# An antibody Fv against a putative Bifidobacterium subtile transcription regulator

Target sequence: MHAARMSVRHGEYCPLDCTLGILSGKWKSIIVCRLMHEPLHFGEIHRSIPSCPKRTLAMQLAELEEDGIVARQVEHEGAVIRTRHSLTESGASLATIVRQMDEWGMEYLSRLSTLPDKTVQAA

Starting Fv: VH: QVQLKESGPGLVAPSQSLSITCTVSGFDLSESLINWIRQPPGKGLEWLGMIFSRKIKNYNSALKSRLSITKDNSKSQVFLKMNSLQTDDTARYYCARGYTLFLPPEDSYYWGQGTLVTVSA VL: DIQMTQTTSSLSASLGDRVTISCRASHDIDNNLNWYQQKPDGTLKLLIYYADTLKSGVPSRFSGSGSGTDYSLTISNLEQEDVATYFCQQDYLLRWTFGGGTKLEIK

In silico complex, binder last:
Amino acid sequence: MHAARMSVRHGEYCPLDCTLGILSGKWKSIIVCRLMHEPLHFGEIHRSIPSCPKRTLAMQLAELEEDGIVARQVEHEGAVIRTRHSLTESGASLATIVRQMDEWGMEYLSRLSTLPDKTVQAA
Amino acid sequence: QVQLKESGPGLVAPSQSLSITCTVSGFDLSESLINWIRQPPGKGLEWLGMIFSRKIKNYNSALKSRLSITKDNSKSQVFLKMNSLQTDDTARYYCARGYTLFLPPEDSYYWGQGTLVTVSA
Amino acid sequence: DIQMTQTTSSLSASLGDRVTISCRASHDIDNNLNWYQQKPDGTLKLLIYYADTLKSGVPSRFSGSGSGTDYSLTISNLEQEDVATYFCQQDYLLRWTFGGGTKLEIK
């Protein structure tokens, strides 16, 4: 697994850069959260994130698999072949962190919605 | 399996306080955002506020001074209190699940049946 | 708070007609717009979320469209069971605001 090399570009290693790199991409944090409670087939994940194009979803799932966050299992049911996606042990621990980030975001937005700052409400 | 059920007093006198309990089942309240909404007879829907946690809650700006929303995760209950009731507070009061981080959009939103509260002398 | 306006409070149409109900937000809500049907008995049903995504089990004669501040619900081939009041609802940034509703009647 080559995940450790994502953050070595400038001769100083920062573990936070590794974490942010693993979650880089518009949909990766959402994908991780959708898999928190149970494994899902590709179609189920896509239905849960309908604004994510199928090609993009497949690419970001493959990147999460390469980084050891998501496991992919091929399932056979007669002639039907499906891929099932689940969080690895590392993926499950990362999902807990992402949930805390979301709660921080909810608190942040809640405070801003009570202020008379016009620019934030439009964004 | 997911259920929200509102329980309220039915009839309340003007100037008194309203207390309504939303009891939920089939999901973990500690991970859930719950909204309160009301609908006066023959009128539209009015959002009252929401709660996710002690630190994460919002109220309708026009009603904020009269509202309090709290919850008890161990009892799977959310509480709405509204002070200084008047006859125009007569409405059906609903609780509804909103945003959920780990469910698809169409599976996130569930409404209770609502409970009628009449404010009358 | 973001204001939601449904300028038409009631519509009267014939069976088989195509009707369009408009909804305008006071600010850009980035497609965070839902449509609800409320039957005369008071029952609320989600029809469409994220502006144009049809909830499972809702008939395909319902469709949603729009972006930014302007959204619409379209009902094709109007049926008797479609007699209801229709509400738009924004859910942007963890606050909910409803339009005033549009009551649909069949003549």
């Amino acid at each position: 697994m080559h995940a450790a090399r994502m953050s070595v570009r400038h001769g100083e290693y920062c573990p936070l850069d590794c974490t942010l790199g693993i979650l880089s991409g518009k949909w990766k944090s959402i994908i991780v959260c959708r898999l928190m409670h149970e494994p899902l087939h590709f179609g189920e994940i896509h239905r849960s994130i309908p604004s994510c194009p199928k090609r993009t979803l497949a690419m970001q799932l493959a990147e999460l698999e390469e980084d050891g966050i998501v496991a992919r299992q091929v399932e056979h049911e007669g002639a039907v072949i499906r891929t099932r996606h689940s969080l690895t042990e590392s993926g499950a621990s990362l999902a807990t962190i992402v949930r805390q980030m979301d709660e921080w975001g909810m608190e942040y937005l809640s405070r801003l919605s009570t202020l008379p700052d016009k620019t934030v409400q439009a964004a | 399996q997911v259920q929200l059920k509102e329980s309220g007093p039915g009839l309340v006198a003007p100037s008194q306080s309203l207390s309504i309990t939303c009891t939920v089942s089939g999901f973990d309240l500690s991970e859930s955002l719950i909204n309160w909404i009301r609908q006066p007879p023959g009128k539209g829907l009015e959002w009252l506020g929401m709660i996710f946690s002690r630190k994460i809650k919002n109220y309708n700006s026009a009603l904020k001074s009269r509202l309090s929303i709290t919850k008890d995760n161990s009892k799977s209950q959310v509480f709405l209190k509204m002070n200084s009731l008047q006859t125009d507070d007569t409405a059906r009061y609903y609780c509804a699940r909103g945003y959920t981080l780990f469910l698809p959009p169409e599976d996130s939103y569930y409404w209770g049946q609502g409970t009628l509260v009449t404010v009358s002398a | 708070d973001i204001q939601m306006t449904q300028t038409t409070s009631s519509l009267s149409a014939s069976l088989g007609d195509r009707v369009t109900i408009s909804c305008r937000a006071s600010h850009d809500i980035d497609n965070n717009l839902n449509w609800y049907q409320q039957k005369p008995d008071g029952t609320l049903k989600l029809l469409i979320y994220y502006a144009d995504t049809l909830k499972s089990g809702v008939p395909s004669r319902f469709s949603g469209s729009g972006s930014g501040t302007d959204y619409s619900l379209t009902i094709s081939n109007l049926e008797q069971e479609d007699v209801a009041t229709y509400f738009c609802q924004q859910d942007y940034l963890l606050r909910w605001t409803f339009g005033g509703g549009t009551k649909l009647e069949i003549k």

Binder residues are marked HC (heavy chain) or LC (light chain), and unmarked residues belong to the target. Numbering is sequential along each chain. None of these binders has been made or tested; structures and outcomes alike are computed.

The site is largely helical. At the start, CDR-H2 lies against E103, M106, E107 and S110, while HC E31 forms a salt bridge with R99. CDR-H3 spans C33, R34, H37, S48, R99, D102 and M106, and CDR-L3 meets M106 and L109. Each candidate mutates the incumbent, the best design so far.

## HC N58P/L101M/L103Y

With HC N58P/L101M/L103Y, predicted binding is comparable to the start, which remains the incumbent. Proline in CDR-H2 gives up a hydrogen bond to S113. In CDR-H3, methionine trades R99 for S29 and I30, and the new tyrosine reaches H37. Gains and losses may cancel.

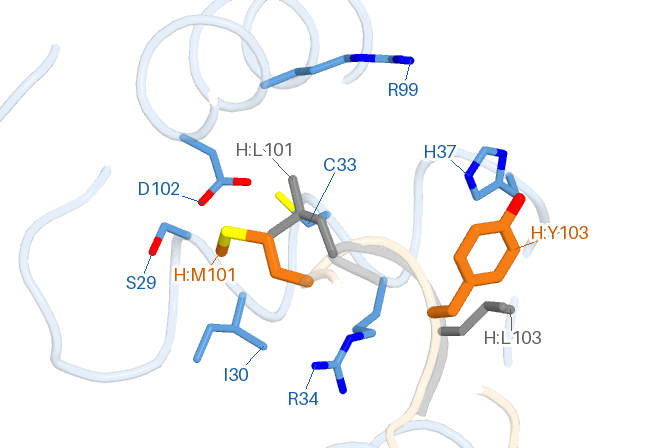
HC L101M/L103Y near I30, C33 and H37, with old side chains gray, new ones orange and target residues blue. Throughout, dashed lines are the polar contacts of just the one model drawn; a bond that most other predictions lack is treated as absent in the text.

## HC P104L and LC Y92N

The HC P104L, LC Y92N variant is predicted to outperform the incumbent, and both mutations carry forward. The CDR-H3 proline lay against S48, whereas leucine rests on R34, whose long aliphatic stem can suit a hydrophobic partner. The pose shifts: HC Y99 leaves D102 and M106 for R34, and HC L101 gains I30. The CDR-L3 mutation removes only a glancing contact with A123, though its contribution is not isolated.

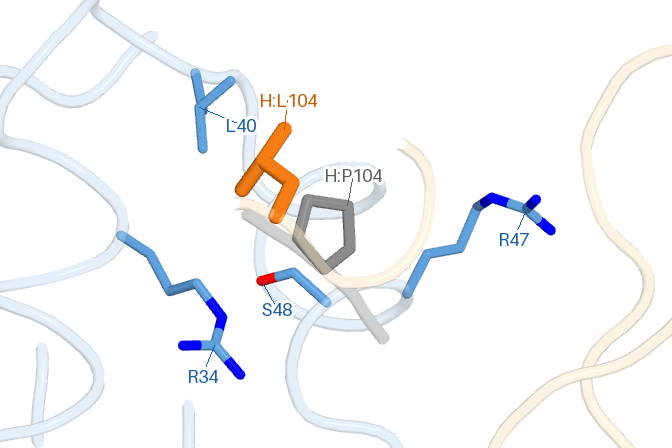
HC P104L beside R34 and S48.

## LC Y50Q/L94F

The prediction places LC Y50Q/L94F below the incumbent. Glutamine in CDR-L2 keeps P50 but loses S51, perhaps covering this loop less well than a ring does. Phenylalanine in CDR-L3 exchanges L109 and S110 for M106, and the hydrogen bond from LC S56 to R47 disappears.

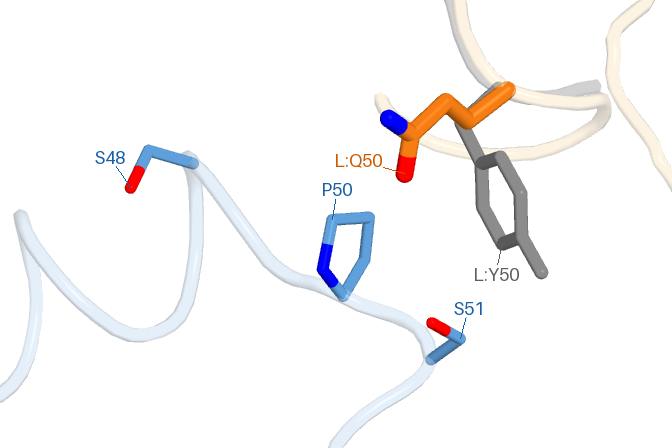
LC Y50Q beside P50 and S51.

## HC L101F/F102Y and LC Y49T

The binder with HC L101F/F102Y and LC Y49T is expected to fall far short of the incumbent. No reliable pose emerges, so only the old contacts can guide us. HC L101 sits against I30, C33 and D102, and HC F102 against M36 and R99, where extra bulk may fit poorly. Threonine may also be too short to keep the framework tyrosine's hydrogen bond to the R47 backbone.

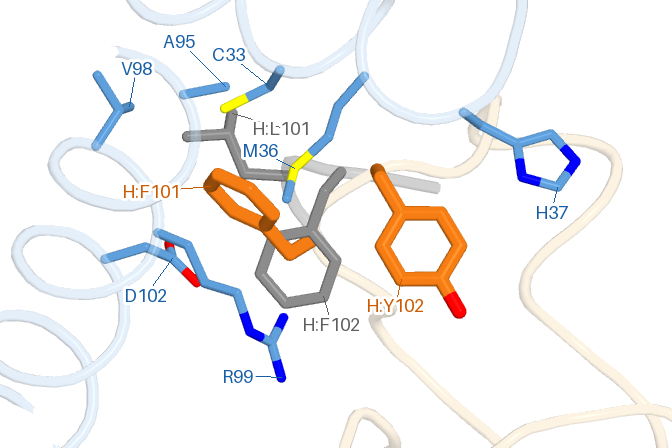
HC L101F/F102Y with C33, M36, R99 and D102.

## HC Y99M and LC S56D

With HC Y99M and LC S56D present, the modelled hold loosens. Methionine loses both the tyrosine's hydrogen bond and its packing at R34. Aspartate in CDR-L2 looks a natural partner for R47, yet only grazes it, where serine made a hydrogen bond.

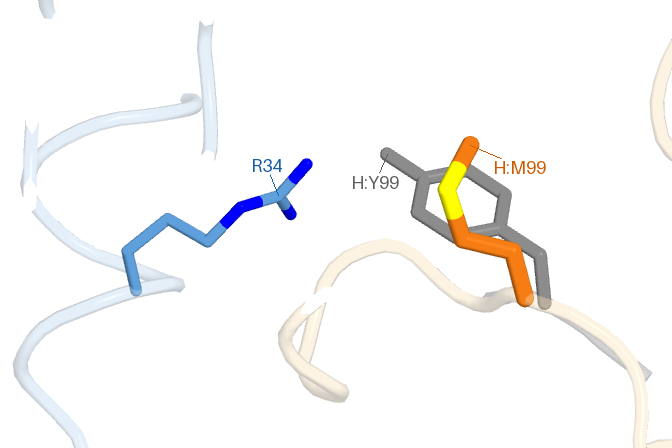
HC Y99M beside R34.

## HC I56V/T100S/L104P

If HC I56V/T100S/L104P is introduced, binding is predicted to be poorer. Valine in CDR-H2 retains M106 and E107, and serine merely brushes R34. Proline returns to S48, the pose shifts, and HC Y99 leaves R34 for its starting partners. Reduced packing around R34 is a plausible cause.

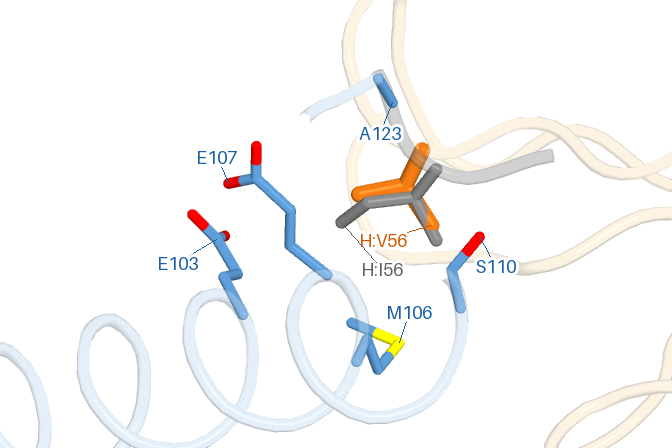
HC I56V beside M106 and E107.

## HC L104P and LC T53V

The HC L104P, LC T53V variant trails the incumbent in predicted binding. Valine firms up a marginal CDR-L2 contact with P50. However, proline again trades R34 for S48, and HC Y99 and HC P105 also stop packing against R34.

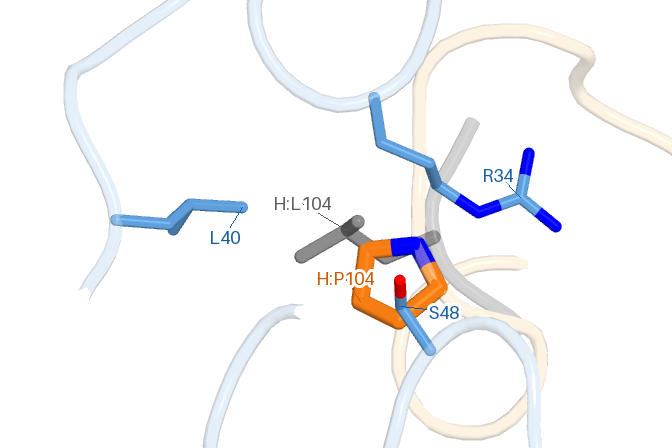
HC L104P with R34, L40 and S48.

## HC F102V and LC Y50V

The calculation puts HC F102V with LC Y50V far below the incumbent, without a dependable pose. Both mutations replace a ring with a short, branched side chain. That probably sacrifices coverage of M36 and R99 on one side, and P50 and S51 on the other.

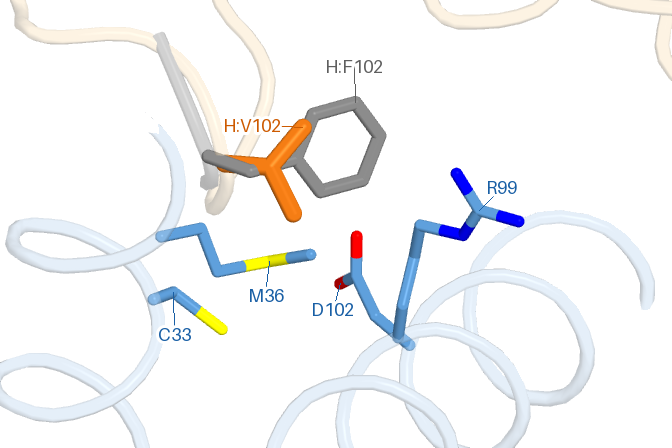
HC F102V with C33, M36 and R99.

## HC F52Y/Y99D

The binder with HC F52Y/Y99D is predicted to roughly match the incumbent and is not kept. Tyrosine in CDR-H2 preserves the packing on E103 and M106 and adds a hydrogen bond to E103. Aspartate makes no lasting contact with R34, despite its opposite charge. Either the new bond offsets that loss or HC Y99 matters less than its contacts suggest.

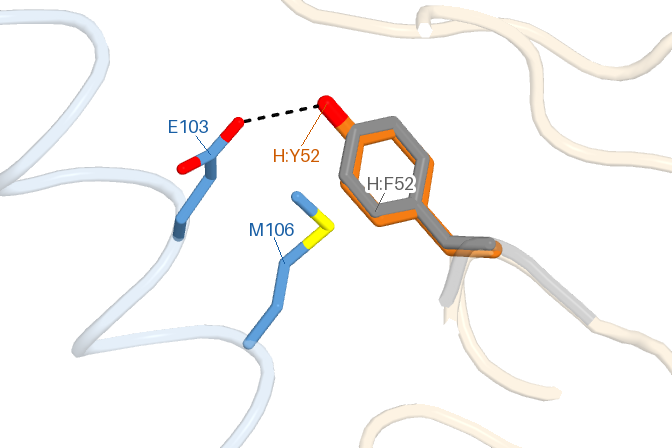
HC F52Y beside E103 and M106.

## HC L103Y and LC Y50F

Given HC L103Y and LC Y50F, the hold is expected to weaken. The CDR-H3 tyrosine loses leucine's faint contact with R34, and the CDR-L2 phenylalanine keeps only P50. The pose moves, breaking hydrogen bonds from HC L101 to R34 and from LC Y49 and LC L54 to R47. A ring alone may not suffice at LC 50.

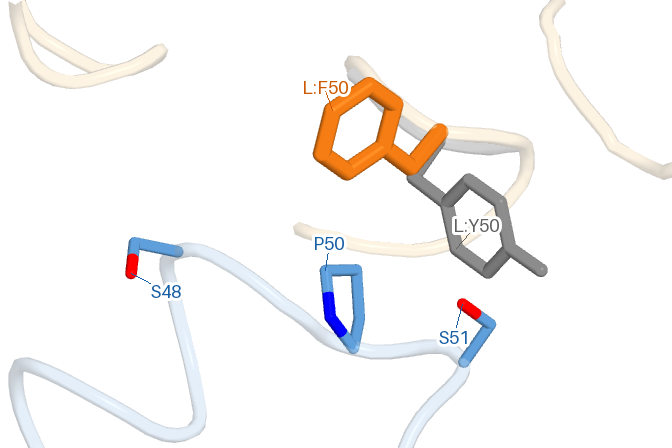
LC Y50F with S48, P50 and S51.

## HC N58K/P105L

With HC N58K/P105L, predicted binding is much poorer. Lysine replaces a slight contact at S113 with packing on S110 and L115. Leucine abandons proline's seat on R34 and S48 for P50, and LC Y49 loses its bond to R47. The proline's rigidity may help shape CDR-H3.

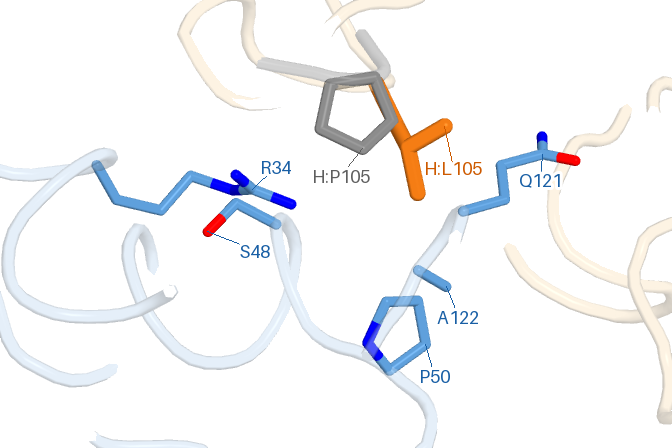
HC P105L with R34, S48 and P50.

## HC I56Y/F102V/E106D

The HC I56Y/F102V/E106D variant is predicted to underperform the incumbent by a wide margin. Its placement is uncertain, so the explanations are conjecture. Tyrosine may crowd M106 and E107, valine removes the ring lying on M36 and R99, and aspartate may be too short for glutamate's salt bridge to R47.

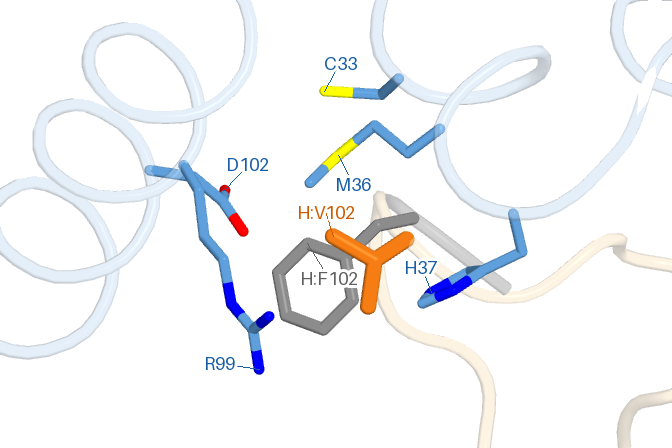
HC F102V with M36, H37 and R99.

## HC L104T and LC Y50W

Modelling ranks HC L104T with LC Y50W far beneath the incumbent, and yields no trustworthy pose. Threonine offers R34 less hydrophobic surface than leucine, while tryptophan may be too large for tyrosine's place on P50 and S51.

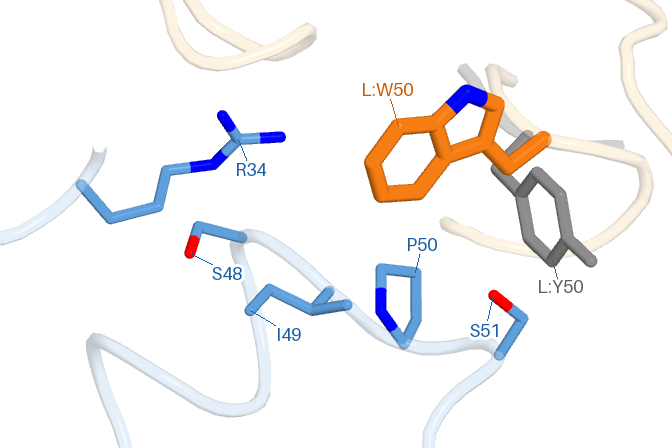
LC Y50W with P50 and S51.

## HC I56V/L104P

The binder with HC I56V/L104P is expected to bind far more weakly than the incumbent. Valine keeps M106 and E107, and this time proline touches both R34 and S48, although HC P105 loses R34. These modest changes do not explain so large a drop.

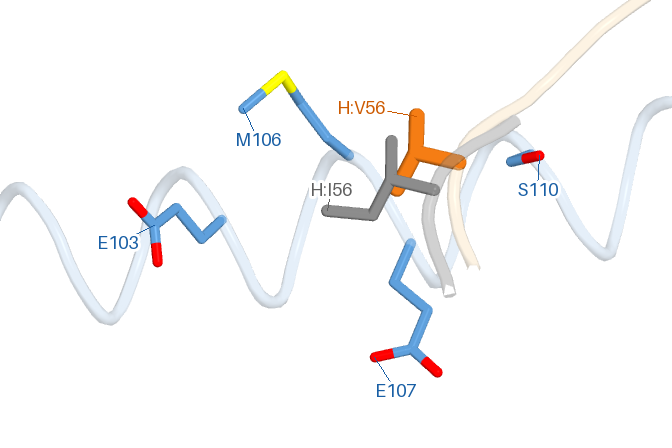
HC I56V with E103, M106 and E107.

## LC Y49K/Y50N/L93V

With LC Y49K/Y50N/L93V in place, the predicted grip loosens. Lysine loses the bond to the R47 backbone and may be repelled by that arginine. Asparagine drops S51, and valine scarcely reaches M106. In the shifted pose, R47 also loses HC E106, LC L54 and LC S56.

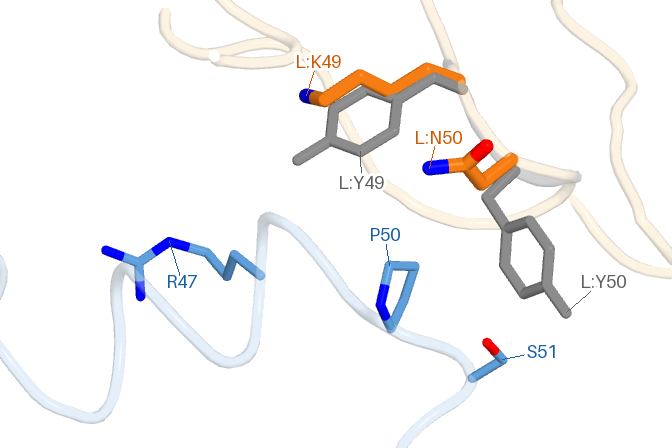
LC Y49K/Y50N with R47, P50 and S51.

## HC F52Y/L101H and LC L93K

If HC F52Y/L101H and LC L93K are made, binding is predicted to improve, and this candidate becomes the incumbent. Tyrosine again adds its hydrogen bond to E103. Histidine keeps I30, C33 and the backbone bond to R34 but releases D102. Lysine gives up packing on M106 and only skims it and D102, though its charge may suit this acidic stretch. No single mutation can take the credit.

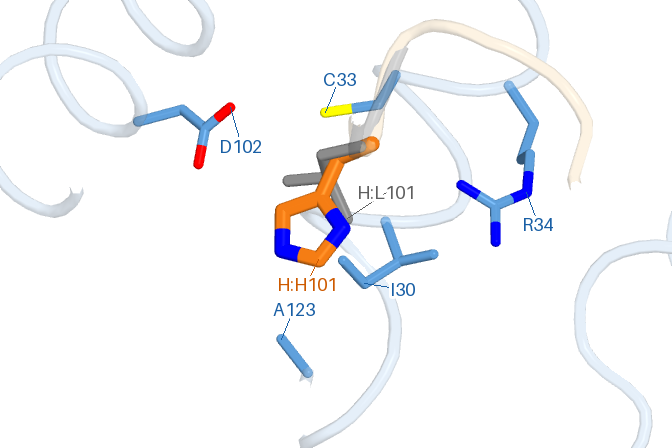
HC L101H with I30, C33, R34 and D102.

## HC F52Y/L101H/P104L with LC Y92N/L93K

This combination is the best overall, predicted to bind far better than the start, with moderate confidence in the interface.

Final sequence: VH: QVQLKESGPGLVAPSQSLSITCTVSGFDLSESLINWIRQPPGKGLEWLGMIYSRKIKNYNSALKSRLSITKDNSKSQVFLKMNSLQTDDTARYYCARGYTHFLLPEDSYYWGQGTLVTVSA VL: DIQMTQTTSSLSASLGDRVTISCRASHDIDNNLNWYQQKPDGTLKLLIYYADTLKSGVPSRFSGSGSGTDYSLTISNLEQEDVATYFCQQDNKLRWTFGGGTKLEIK

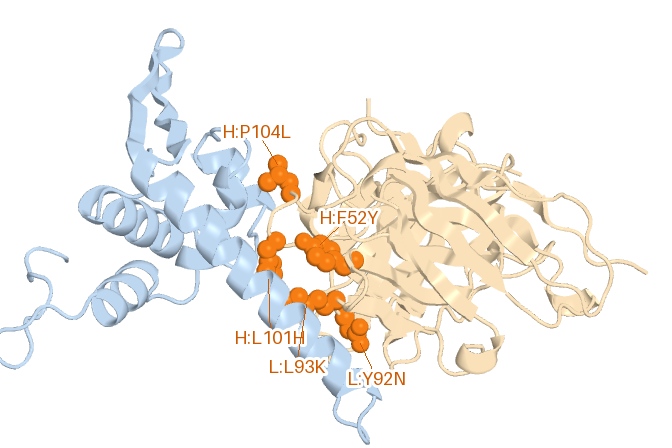
The final complex, with the target pale blue, the binder pale orange and side chains changed from the start as orange spheres.

## What the target wants

Because the mutations come in groups, preferences at single positions are inferences. The predictions favor a CDR-H3 built around R34, with leucine at HC 104 and proline at HC 105. They also favor phenylalanine at HC 102 against M36 and R99, and leucine or histidine at HC 101 against I30 and C33.

Around R47, the preferred set is polar: HC E106, LC Y49, LC S56 and the LC L54 backbone. Nearby, tyrosine at LC 50 covers P50 and S51, and every candidate replacing it fares worse. In CDR-H2, tyrosine at HC 52 adds a hydrogen bond to E103, while isoleucine at HC 56 covers M106 and E107.

The predictions argue against returning proline to HC 104, shrinking HC 102 to valine or dismantling the R47 network. Opposite charge alone appears insufficient, since aspartate at HC 99 or LC 56 fails to engage the neighboring arginine firmly.